Q: The target is a pyridoxamine 5'-phosphate oxidase-like domain-containing protein: MQKTELTRILTAGGQVAVATLTEDATSPDVRIVIFSYMPDTHQLIFSTVSDSPKTAEITAHSTGAFTTIPAGNQDVVRAKNVTVKKVDATDEITSVYYDKYPFAKKMADNHSFYALEFTTAEVTADGETATVTF

The starting binder is a nanobody, numbered sequentially along its chain: EVQLVESGGGLVQAGGSLRLSCAASGRTSSTSAMGWFRQAPGKERTFVARIITPDPYTYYADSVKGRFTISRDNAKNTVYLQMNSLKPEDTAIYYCAASLDFSFVDRWDYWGQGTQVTVSS

A: All structures and binding effects here are computed, not measured.

Q: The first trial is P54V in CDR2, where the proline only grazes target K106 and M107. If this were the only difference from the starting design, would predicted binding remain the same?

A: No, it would increase. Valine settles against both residues, probably supplying nonpolar contact that the rigid proline cannot. This variant becomes the template, the best design so far, on which new substitutions are made.

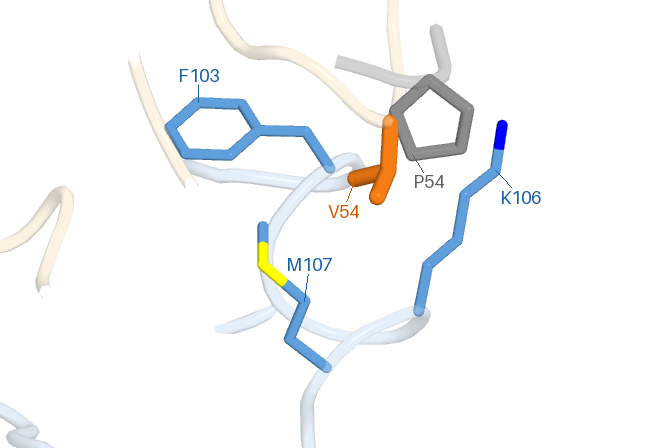
P54V beside target F103, K106 and M107, with the old side chain gray, the new one orange and target residues blue. These views use one predicted model apiece and draw its polar contacts as dashes; the text counts only contacts that most of the models share.

Q: R107G replaces a CDR3 arginine that forms a salt bridge with target D29 and a hydrogen bond to the V30 backbone, near the like-charged R31. Is it predicted to be affinity-enhancing, affinity-reducing or neutral?

A: Strongly affinity-reducing, with no reliable bound arrangement. Glycine cannot form the salt bridge and may also loosen the loop. The template keeps R107.

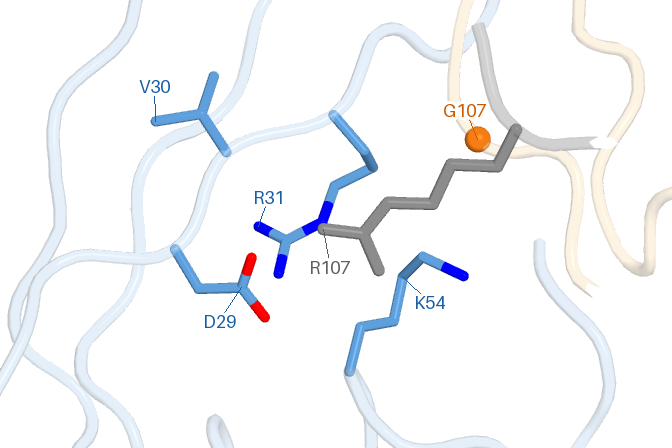
R107G with target D29, V30, R31 and K54.

Q: Next come P56D and F102Y together. Binder P56 has no stable contact, while F102 in CDR3 nestles among target I34, F103, A104, M107 and H111. Is the variant expected to keep, gain or lose binding?

A: It is likely to gain binding, and both substitutions enter the template. Tyrosine touches the same residues, and the aspartate makes no lasting contact. The contacts therefore don't explain the gain, and this trial alone cannot credit either change.

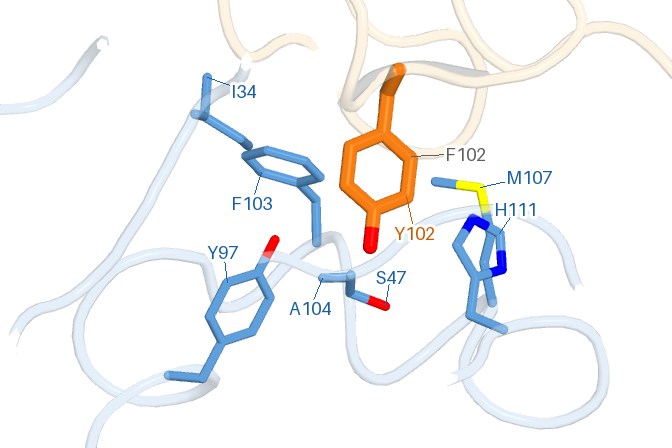
F102Y among target I34, F103, A104, M107 and H111.

Q: Y102L puts leucine in place of that tyrosine, between target I34 and the helix bearing F103 and M107. Is it expected to enhance or reduce affinity?

A: To reduce it sharply, and the binder can no longer be placed with confidence. Leucine is hydrophobic too, so the pocket seems to need a ring's size and flatness. Y102 stays.

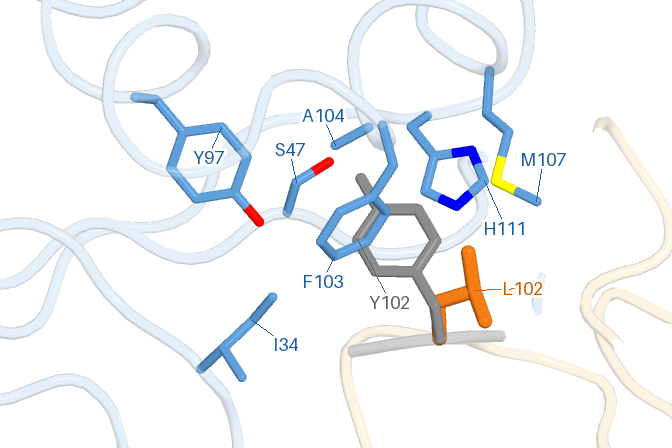
Y102L among target I34, F103, A104, M107 and H111.

Q: S32R comes with D106S. S32 in CDR1 touches target M107, while D106 in CDR3 lies against target R31 and I32 and hydrogen-bonds to the I32 backbone. Would the pair count as affinity-maturing?

A: No, it erodes predicted affinity badly, yields no convincing complex and is dropped. Arginine may crowd the target helix, or serine may give up the aspartate's contacts; the two effects can't be separated.

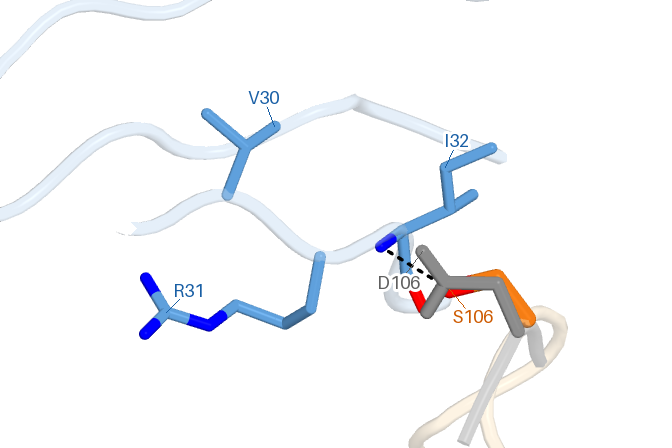
D106S with target V30, R31 and I32.

Q: Binder D101 rests on target T48 and V49 and hydrogen-bonds to the V49 backbone. Does D101N weaken or strengthen the modelled association?

A: It weakens it greatly, so D101 remains. Asparagine touches and hydrogen-bonds to target T48 but lets go of V49, and binder R107 loses its bond to target V30. Since the size hardly changes, the site probably prefers a charged carboxylate, with two hydrogen-bond acceptors, to an amide.

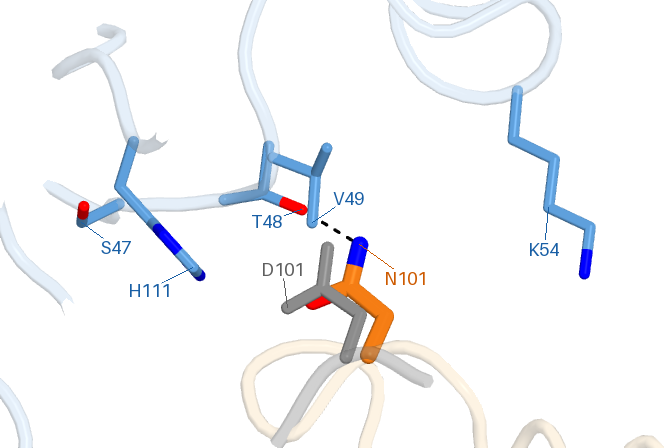
D101N with target S47, T48, V49, K54 and H111.

Q: T31I alters a CDR1 residue with no consistent target contact. If it were the only difference from the template, would predicted binding stay the same?

A: No, it would increase, and T31I joins the template. Isoleucine makes no consistent contact either, so the interface offers no explanation. An indirect effect on loop shape is possible.

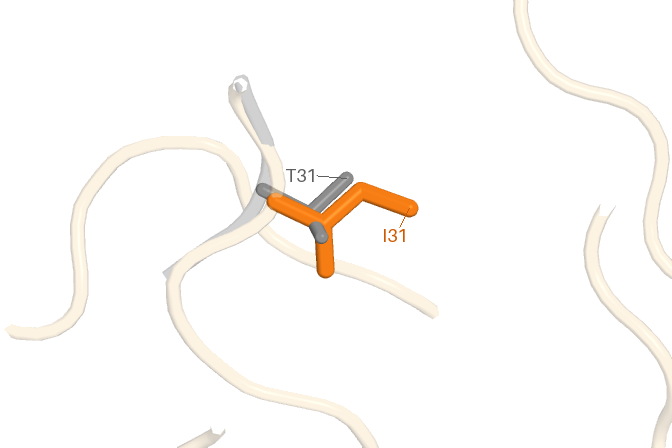
T31I, with no target residue near enough to be drawn.

Q: I52L changes a CDR2 residue that leans on target F103. How would you classify its predicted effect on affinity: enhancing, reducing or neutral?

A: Strongly reducing, so I52 is retained. Leucine finds no stable contact, binder D55 also leaves target F103, and binder R107 loses contacts with target V30 and R31. Just moving the side chain's branch point appears to spoil the fit.

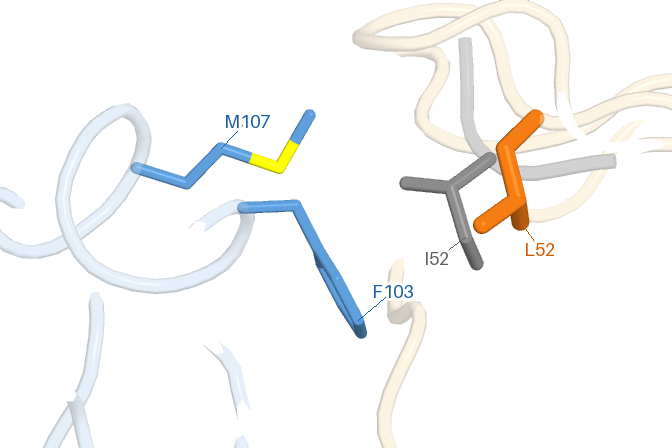
I52L with target F103 and M107.

Q: In the current template, V54 sits against target M107. Should the V54A variant keep, gain or lose binding?

A: It is predicted to lose a great deal, and V54 stays. Alanine contacts target F103 and K106 instead, with a backbone hydrogen bond to K106, and binder Y102 and S103 gain bonds to target S47. However, the salt bridges from binder D55 to target K106 and binder R107 to target D29 disappear. Valine's bulk may hold the binder where both can form.

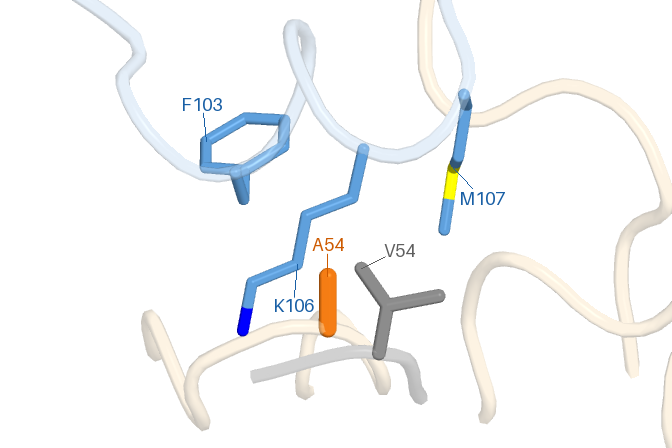
V54A with target F103, K106 and M107.

Q: Y102F restores the original phenylalanine where tyrosine contacts target I34, F103, A104, M107 and H111. Is that expected to be affinity-enhancing or affinity-reducing?

A: Reducing, by a wide margin. The ring loses target H111, binder D55 parts from target K106, and binder R107 loses its bond to target V30. This isolates the hydroxyl, which may help seat the binder, and suggests that tyrosine contributed to the earlier paired gain. The template keeps it.

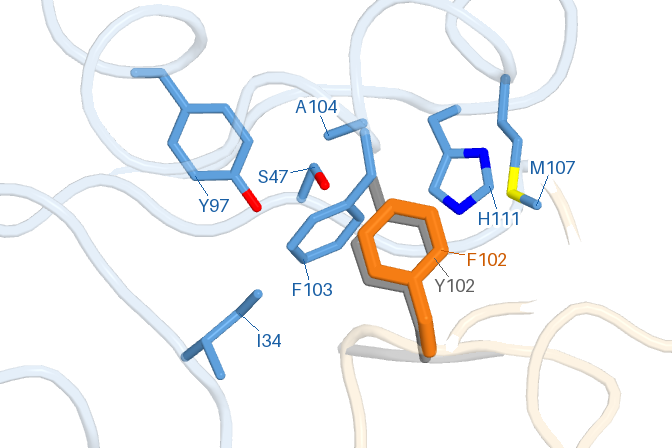
Y102F among target I34, F103, A104, M107 and H111.

Q: S32K is paired with D55S. Binder S32 touches target M107, and binder D55 lies against target F103 and K106, forming a salt bridge with the lysine. Would this mature affinity?

A: No, predicted affinity falls steeply, and neither is kept. The new lysine only brushes target M107, and the serine scarcely reaches F103. The lost salt bridge is a plausible cause, though a long, positive side chain at binder position 32 could also hurt.

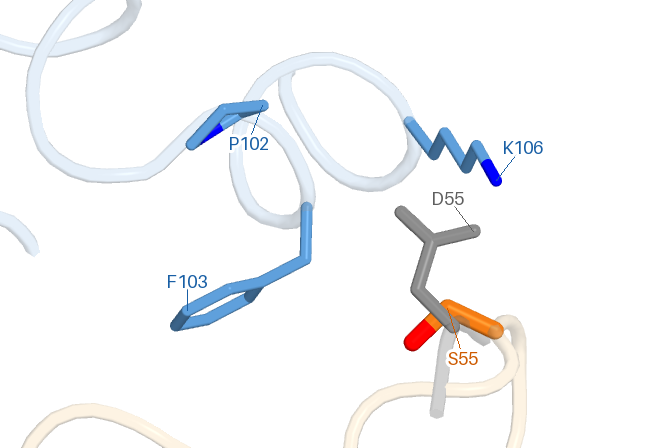
D55S with target P102, F103 and K106.

Q: Binder R107 now rests against target R31 and K54, besides bonding to D29 and the V30 backbone. Does R107Y weaken or strengthen the predicted association?

A: It weakens it severely, so arginine stays. Tyrosine retains only the contact with target K54. Together with the glycine result, this suggests that bulk cannot replace arginine's charge and hydrogen bonding.

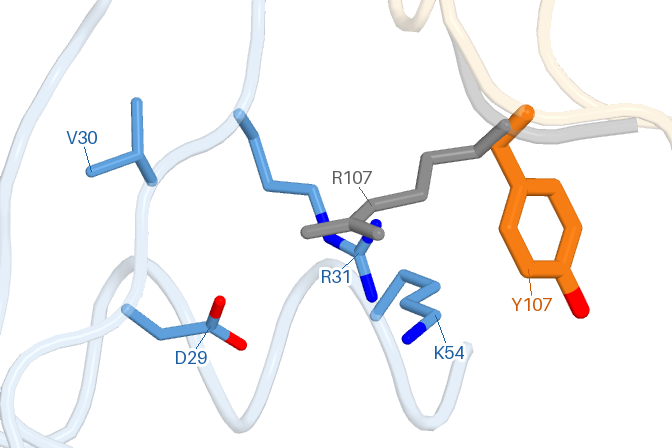
R107Y with target D29, V30, R31 and K54.

Q: Consider Y59F with V105Y. Binder Y59 just skims target F103, while binder V105 contacts target Q15 and I32 and pairs backbone to backbone with I32. With only these differences, would predicted binding remain the same?

A: No, it would decrease drastically, leaving no trustworthy bound structure, and the template stands. A bulky tyrosine may disrupt the backbone pairing that strand-favoring valine supports, but Y59F could share the blame.

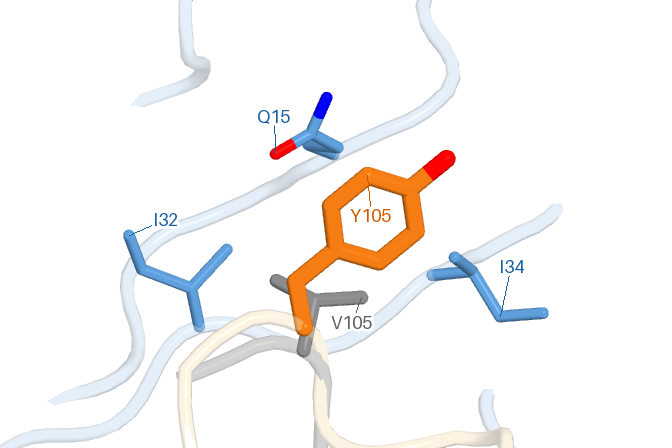
V105Y with target Q15, I32 and I34.

Q: Another trial combines D55E and F104D. Binder D55 engages target F103 and K106, and binder F104 lies across target R31, V33, T48 and K54. Is the predicted effect enhancing, reducing or neutral?

A: Heavily reducing, and both are discarded. Glutamate keeps the salt bridge to target K106, and binder D104 and D101 form new ones to target K54. Yet the ring's contacts with target R31, V33 and T48 vanish, and binder D106 comes off target R31 and I32. New charge pairs apparently don't repay the lost packing, although neither substitution is tested alone.

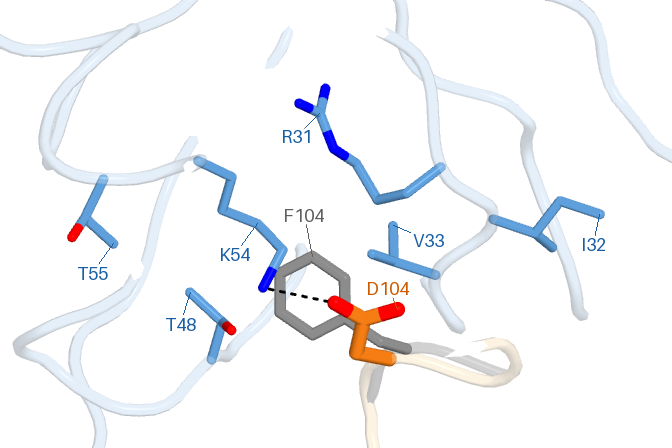
F104D with target R31, V33, T48 and K54.

Q: Y102I and F104L replace two binder rings, one by target I34 and M107, the other over target V33 and K54. Is this variant expected to keep, gain or lose binding?

A: It is likely to lose much of it, and no credible complex emerges. Smaller, branched side chains probably fill these sites poorly, though each one's share is unknown. Both rings stay.

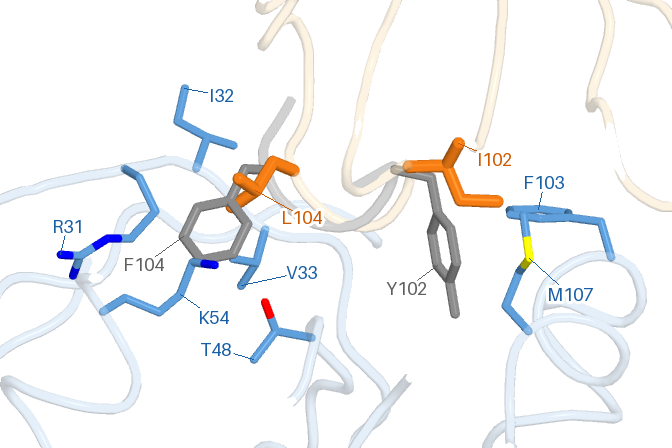
Y102I and F104L with target R31, V33, T48, K54, F103 and M107.

Q: S99T accompanies Y102F. Binder S99 lightly touches target K54, and binder Y102 occupies its pocket by target I34 and M107. Is the pair expected to enhance or reduce affinity?

A: To reduce it greatly, so neither is adopted. Threonine still hardly reaches target K54, and phenylalanine keeps the pocket contacts, this time including H111. Binder D55, however, loses target F103 and K106. That salt bridge also breaks with Y102F alone, which points to the missing hydroxyl and leaves the role of S99T unclear.

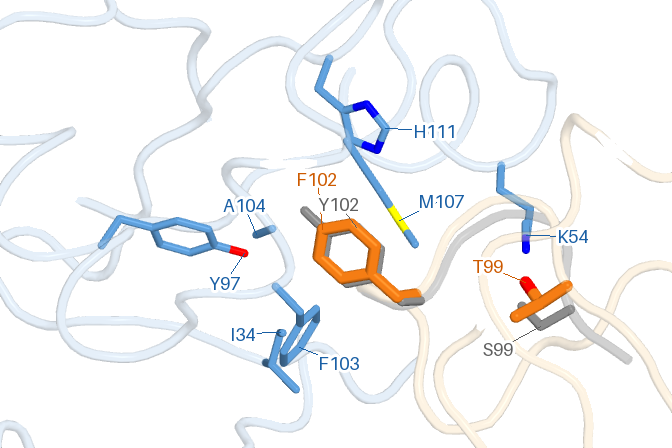
S99T and Y102F with target I34, K54, F103, M107 and H111.

Q: Which design is best overall?

A: The one carrying T31I, P54V, P56D and F102Y. It is predicted to bind far better than the start, with moderate confidence in the modelled interface. Its sequence is: EVQLVESGGGLVQAGGSLRLSCAASGRTSSISAMGWFRQAPGKERTFVARIITVDDYTYYADSVKGRFTISRDNAKNTVYLQMNSLKPEDTAIYYCAASLDYSFVDRWDYWGQGTQVTVSS

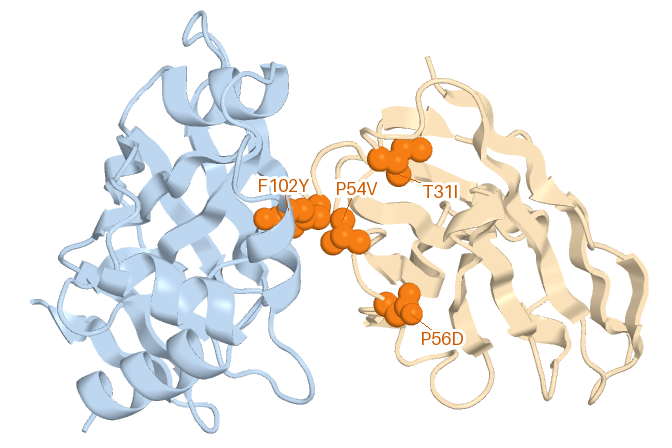
The final complex, with the target pale blue, the binder pale orange and the side chains that differ from the start as orange spheres.

Q: What does this target want from a binder?

A: The predictions favor a CDR3 whose S103 and V105 pair with the backbone of target I34 and I32. They favor two aromatic anchors: binder Y102, hydroxyl included, between target I34 and the F103–M107 helix, and binder F104 over target V33 and its neighbors. Charged residues flank these, with binder D101 at the target V49 backbone and binder R107 reaching target D29.

In CDR2, they favor the beta-branched I52 and V54 against target F103 and M107, and binder D55 paired with target K106. Isoleucine at binder position 31 helps for unclear reasons, while D56 is never tested alone.

They argue against replacing the rings with aliphatic or charged side chains, neutralizing binder D101 or R107, and reshaping I52 or shrinking V54. Long, positive residues at binder position 32 and a bulky ring at 105 also look unfavorable, though that evidence comes only from paired substitutions.